Scientist: The target is a bacterial protein with a URI domain, predicted to be an endonuclease. Its binding site spans helices, strands and nearby loops, and we start from a 94-residue minibinder.

Target: MSWAVYLIKCADNTFYTGVTTDIERRVNEHNTDDKKGAKYTRARRPVALVWSEEHPNRTKACQREYEIKRWPRAKKVELTGGI

Starting binder: SMRMKRLKKMIELLKGIIEQLKKENPDLKKVAKLKKKLSKIKDKKVDKDLEEALKILDKVINGEDYDEDEDINKVIQLYFKVKDIYKELEAKNQ

Structure prediction before any mutation:
């Protein structure tokens, strides 16, 4: 089972960072599920995947997520190739 | 310092909790014991994150519904945040 850190872009052009084992399922949950996902993304639908990175386990993915969450917007934009 | 000792204890408790949560069959009695010790520690920079983590752990212990992707990750994020603060304090005291 592979863990991934992902970055989604919300309708208001802000970013949300998370971890999951199934990016497609998780993006769908952010867009459609009223209980799963995050309060932040539910308020800012639709959201779209703009970047992801695989990691060998949950702890490594979460450590990377923690690092990315603390980045300024410009650095997150750079990560996505400018989108 | 007394703050560094508290933060180091938080790190140890969180590490133990996370090791259990990684297991297919966590020892929920052990998680509850560690959570109780964790709840006694206060630090203004992590108060809100800790309160949220404690609520999540209650859901896990009690068999309540929670979001595996979002909720468990918040507990792990707290662990990294406390380690980061401890590292900063350690560097300042060098």

How do they meet?

Colleague: Mostly through the binder's helix 4, which runs from a basic patch at target Arg25 and Arg26, past Arg58, to Cys62 and Tyr66. All structures and binding effects here are computed, not measured.

Scientist: Let's compare each variant with the best so far, the reference. What does K22N do in the binder's helix 1?

Colleague: It ranks higher and becomes the reference. Lys22 hydrogen-bonds to target Thr59, whereas Asn22 only grazes Thr59 and Arg58 here, though it makes the Thr59 bond in other models. Binder Asn73 gains a hydrogen bond to the target's Val19 backbone. Removing a positive charge near Arg58 may be what helps.

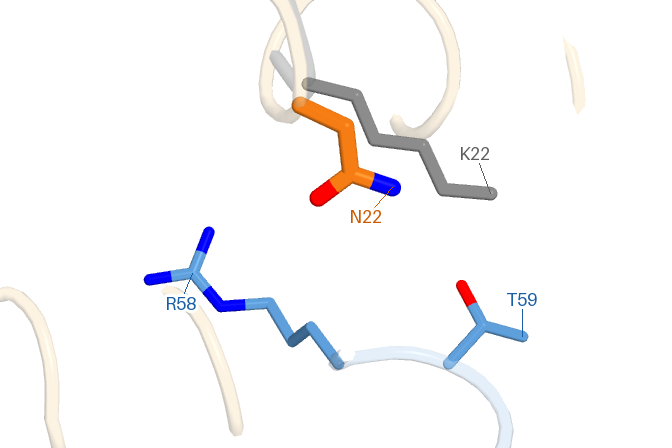
K22N beside target Arg58 and Thr59, with the old side chain gray, the new one orange and target residues blue. Here and below, any dashes link polar atoms that lie close in one sampled model; the text follows the consensus of the predictions, so the two can differ.

Scientist: And D69E, in helix 4?

Colleague: Predicted binding is stronger, so this mutation is kept too. Both acids form salt bridges with target Arg25 and Arg26 and a hydrogen bond with Thr20. Glutamate, one methylene longer, also lies against Trp3 and bonds to the side chain and backbone of Thr21. That reach probably explains the gain. Binder Asn73 meanwhile switches its hydrogen bond from target Val19 to Glu65.

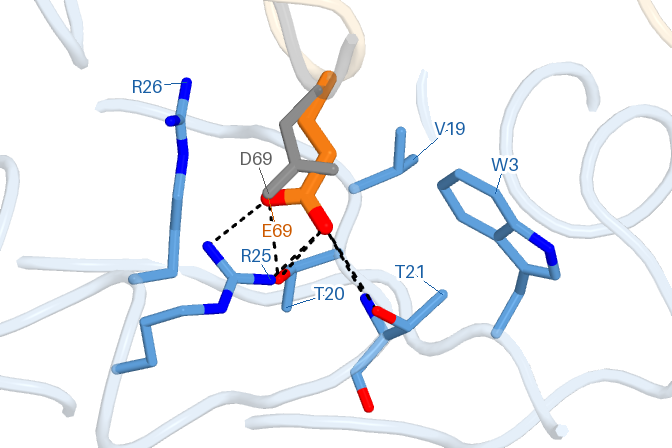
D69E among target Trp3, Thr20, Thr21, Arg25 and Arg26.

Scientist: What about the same swap in a binder loop, D65E?

Colleague: Predicted binding is essentially unchanged, and the reference stays. Asp65 only brushes target Lys35, and glutamate finds no lasting partner, so the length seems to go unused.

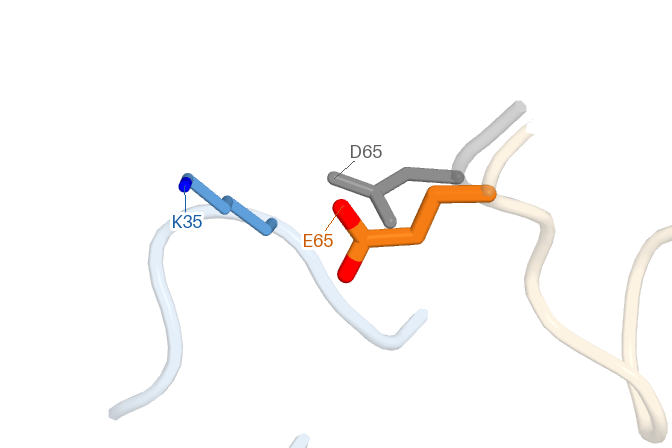
D65E near target Lys35.

Scientist: How does L21V+I76T fare, in helices 1 and 4?

Colleague: It ranks lower. Binder Ile76 rests against target Arg58 and Cys62, while the smaller, polar threonine keeps only Cys62. Valine also loses Leu21's faint contact with Arg58. Thinner packing around that arginine is a plausible cost, but the two mutations can't be separated.

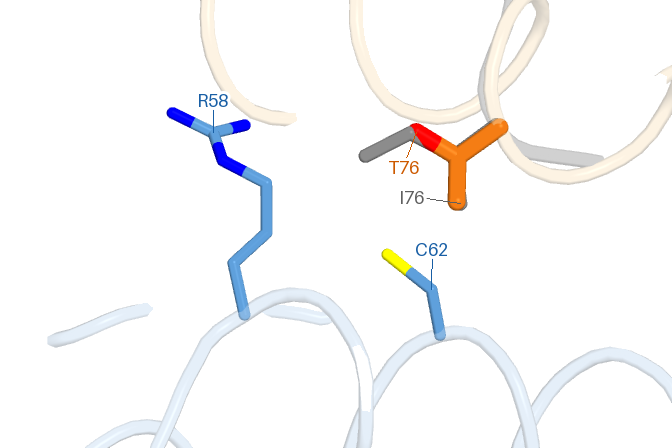
I76T with target Arg58 and Cys62.

Scientist: Further along helix 4, what happens with F80R?

Colleague: Predicted binding is far weaker. Binder Phe80 nestles among target Thr59, Cys62, Gln63 and Tyr66. The arginine variant can't be placed reliably, so its contacts are unknown, but a flexible, charged chain presumably substitutes poorly for a nonpolar ring.

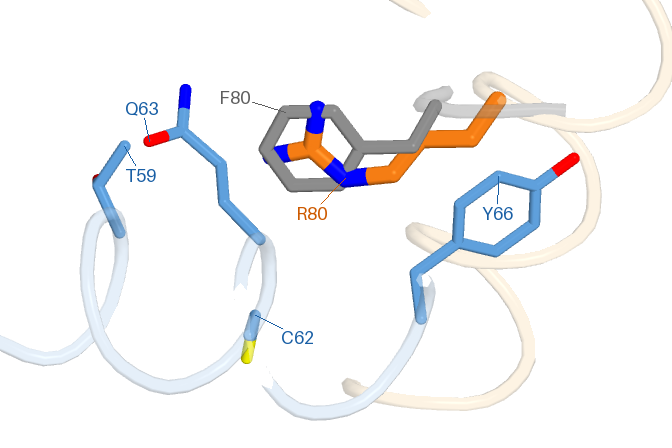
F80R with target Thr59, Cys62, Gln63 and Tyr66.

Scientist: And F80V?

Colleague: That is expected to be a weaker binder. Valine still meets target Gln63 and Tyr66 but loses Thr59 and Cys62, and several hydrogen bonds shift elsewhere. Being hydrophobic is apparently not enough without the ring's reach.

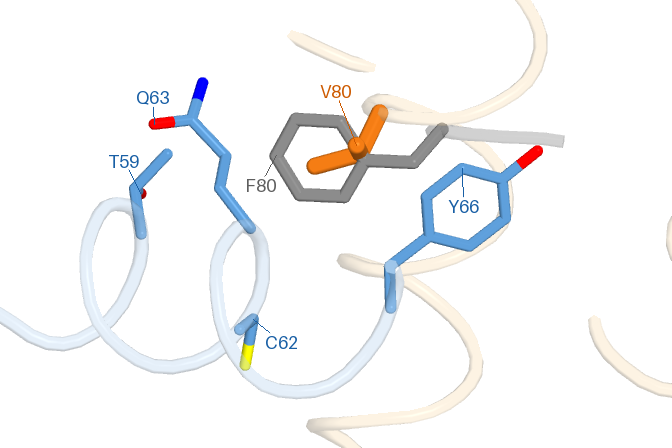
F80V against target Thr59, Cys62, Gln63 and Tyr66.

Scientist: What does E70D do, early in helix 4?

Colleague: It is predicted to diminish binding. Either acid hydrogen-bonds to target Tyr16 and pairs with Arg26, so the local contacts don't explain why. Further away, binder Asn22 loses its bond to target Thr59.

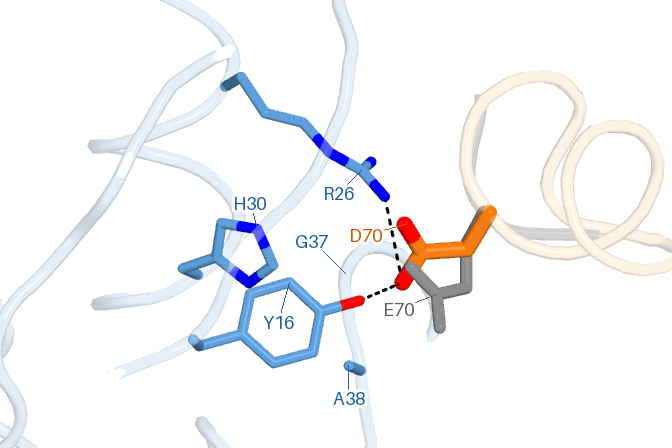
E70D near target Tyr16, Arg26 and His30.

Scientist: How about E69W+E70W?

Colleague: It ranks far lower, and no dependable model of the complex emerges. The pair removes two acids that engage the target's Arg25 and Arg26 patch. Lost charge pairing and the bulk of two indole rings could both contribute.

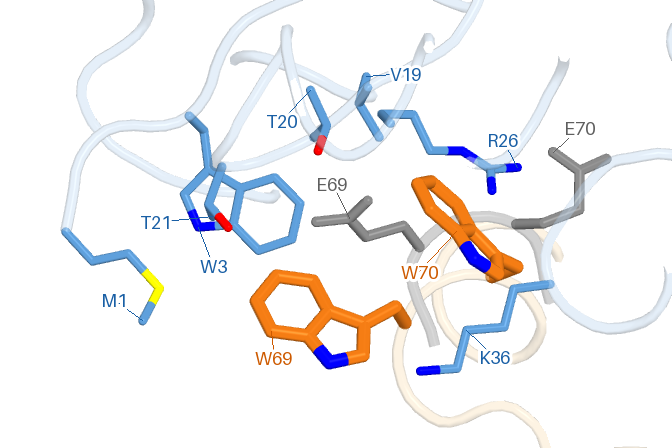
E69W+E70W with target Trp3, Thr20, Thr21 and Arg26.

Scientist: And N73Y, a turn along that helix?

Colleague: Predicted binding is weaker. Like asparagine, tyrosine touches target Val19 and Cys62 and bonds to Glu65, and it adds a bond to target Lys69. However, binder Asp67 loses its links to target Arg26 and Gly37. The large ring may shift the fit, though the contacts don't settle that.

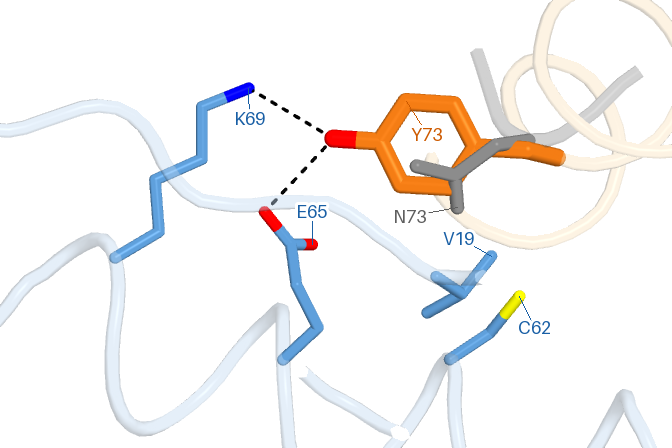
N73Y among target Val19, Cys62, Glu65 and Lys69.

Scientist: What comes of E69D+Q77N, both in helix 4?

Colleague: This variant ranks lower. Asp69 gives up target Trp3 and Thr21. Binder Gln77 hydrogen-bonds to target Glu65 and the Cys62 backbone and leans on Tyr66, while asparagine hardly reaches them. Aspartate alone already ranks below glutamate, so Asn77's share is uncertain.

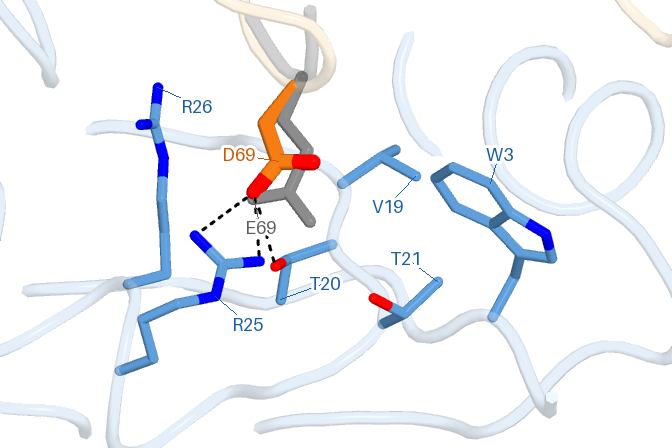
E69D with target Trp3, Thr20, Thr21, Arg25 and Arg26.

Scientist: And I17F+E69D?

Colleague: It is expected to be a much weaker binder. Asp69 again loses target Trp3 and Thr21, and here the Arg26 salt bridge too. Binder position 17, in helix 1, has no stable target contact with either side chain. Phenylalanine might disturb the binder's own packing, but that is inference.

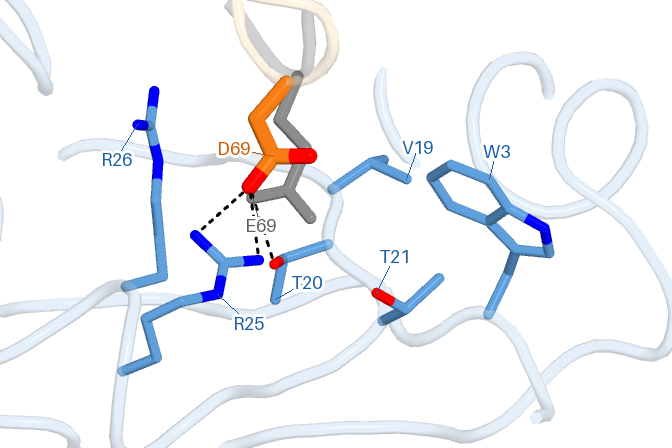
E69D, from I17F+E69D, near target Trp3, Thr21, Arg25 and Arg26.

Scientist: What does E69L do?

Colleague: The mutation is predicted to diminish binding. Leucine keeps contact with target Trp3 but cannot make glutamate's hydrogen bonds or salt bridges, which suggests that this spot needs more than packing.

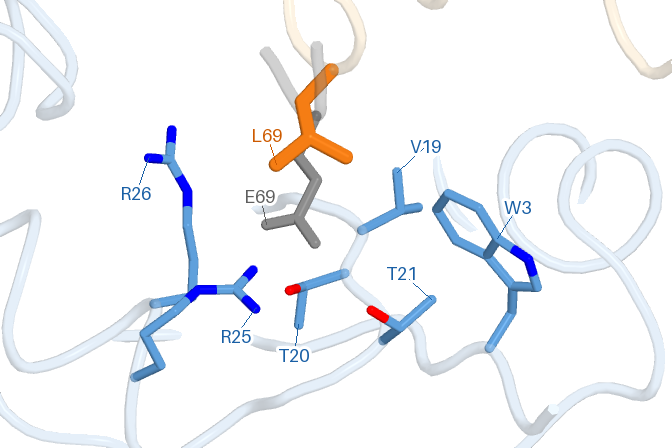
E69L beside target Trp3, Thr20, Thr21, Arg25 and Arg26.

Scientist: And E69Q?

Colleague: It ranks lower. Glutamine has glutamate's length, retains target Trp3, Thr20 and Thr21, and hydrogen-bonds to Arg25. Being neutral, it forms neither salt bridge, so charge appears to matter. Binder Glu70 also loses its bond to target Tyr16.

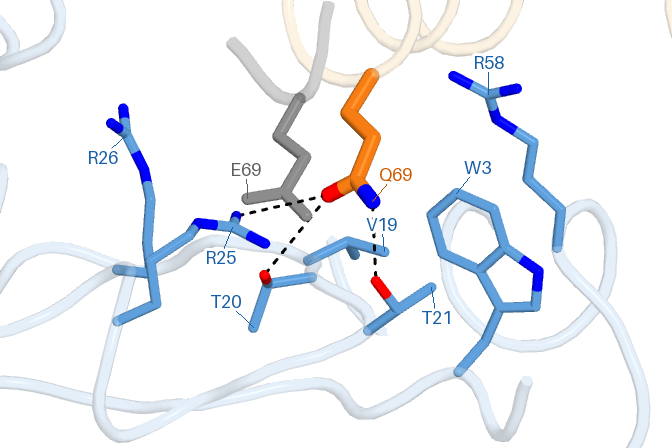
E69Q among target Trp3, Thr20, Thr21, Arg25, Arg26 and Arg58.

Scientist: How does F80Y compare?

Colleague: Predicted binding is weaker. Tyrosine holds on to target Gln63 and Tyr66 but, like valine, loses Thr59 and Cys62. Its hydroxyl may keep the ring from settling as phenylalanine does.

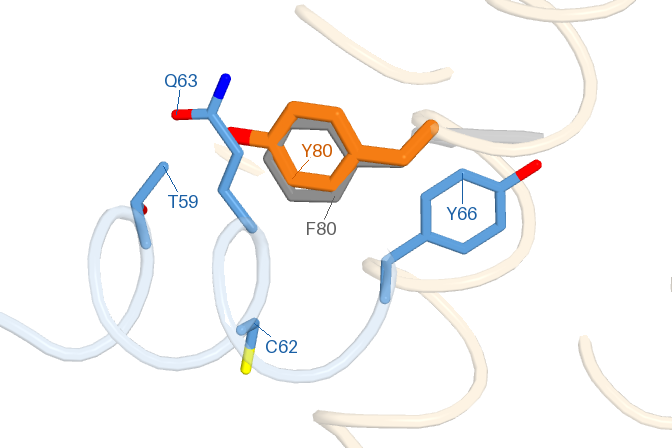
F80Y with target Thr59, Cys62, Gln63 and Tyr66.

Scientist: What about E69N?

Colleague: That ranks far lower. Asparagine merely rests against target Arg26, without the salt bridges or the threonine hydrogen bonds. It sacrifices both length and charge, which may be why it costs more than aspartate or glutamine, each of which keeps one.

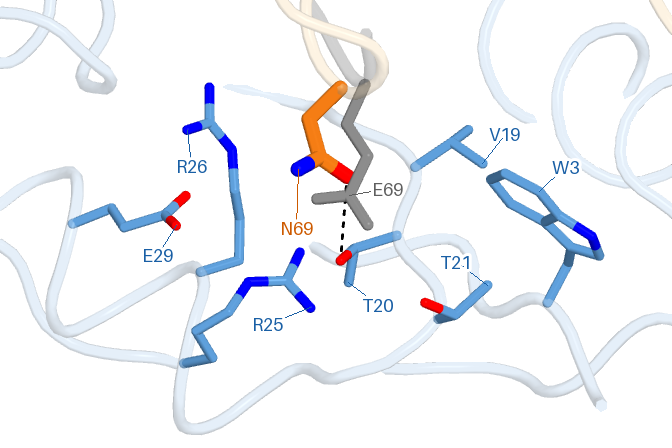
E69N near target Thr20, Thr21, Arg25, Arg26 and Glu29.

Scientist: And N22E+Q77F?

Colleague: It is expected to be a weaker binder. Glu22 trades the hydrogen bond to target Thr59 for a salt bridge with Arg58. Phe77 lies against target Tyr66 and Lys69 but cannot make glutamine's bonds to Cys62 and Glu65. The lost hydrogen bonds may outweigh the gains, though neither mutation is seen alone.

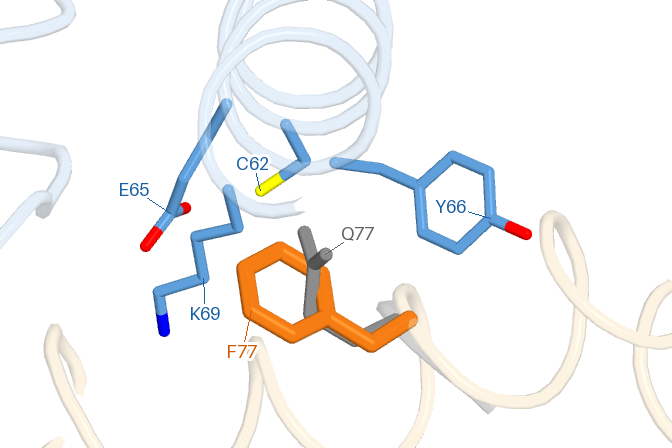
Q77F beside target Cys62, Glu65, Tyr66 and Lys69.

Scientist: How does E70D+N73Y fare?

Colleague: It ranks lower, as each mutation does alone, so the reference remains K22N+D69E. Binder Asp70 retains the salt bridge with target Arg26 but loses the hydrogen bond to Tyr16. Binder Tyr73 bonds to target Glu65 while touching Val19 and Cys62, just as asparagine does. The ring seems to add bulk without making up for the shorter acid.

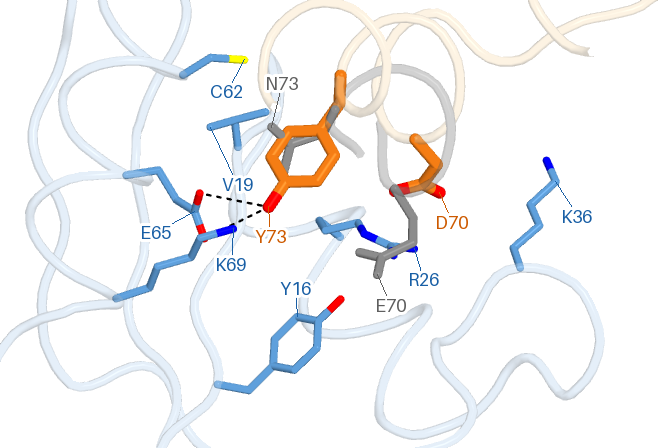
E70D+N73Y with target Tyr16, Val19, Arg26, Cys62 and Glu65.

Scientist: What happens with E68D+N73S, where a binder loop runs into helix 4?

Colleague: Predicted binding is far stronger, and this becomes the reference. Asp68 keeps the salt bridge to target Arg58 and exchanges packing there for a backbone hydrogen bond. Ser73 keeps the bond to target Glu65 while letting go of Val19 and Cys62. Binder Glu70, Ile76 and Gln77 gain packing against target Arg26, Thr59 and Glu65, respectively. Smaller side chains may let the helix seat more closely, but the credit belongs to the pair. Binder Asp67 loses target Arg26 and Gly37 here too, so those links seem dispensable.

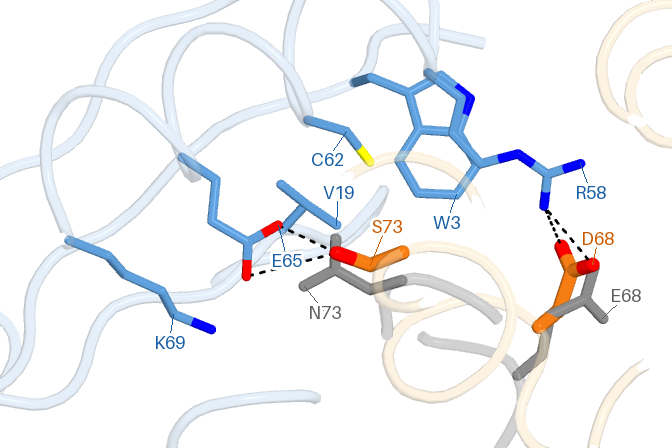
E68D+N73S with target Val19, Arg58, Cys62 and Glu65.

Scientist: Which design is best overall?

Colleague: K22N+E68D+D69E+N73S, which ranks far higher than the start.

Final binder: SMRMKRLKKMIELLKGIIEQLNKENPDLKKVAKLKKKLSKIKDKKVDKDLEEALKILDKVINGEDYDDEEDISKVIQLYFKVKDIYKELEAKNQ

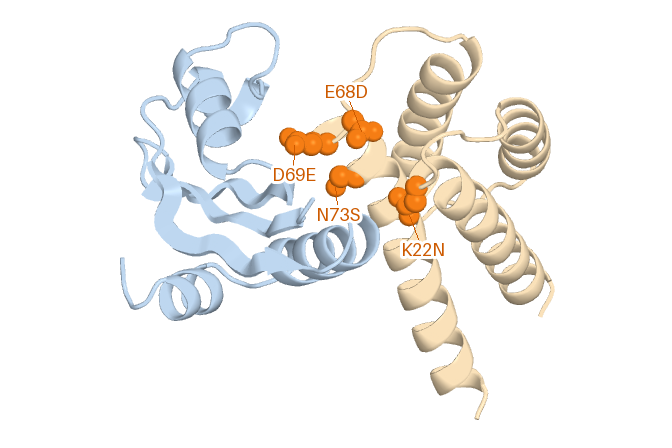
The final complex, with the target pale blue, the binder pale orange and side chains that differ from the start as orange spheres.

Scientist: What does this target want from a binder?

Colleague: The predictions favor glutamates at binder positions 69 and 70, facing the target's Arg25 and Arg26, with both charge and reach at 69. They favor phenylalanine at 80 against target Gln63 and Tyr66. On evidence from paired mutations, they also favor Ile76 for packing, Gln77 for hydrogen bonding, and compact Asp68 and Ser73 facing target Arg58 and Glu65. Neutral asparagine is preferred to lysine at 22. The predictions disfavor shortening either glutamate, removing the charge at 69, tyrosine at 73, and a small, charged or hydroxyl-bearing replacement at 80.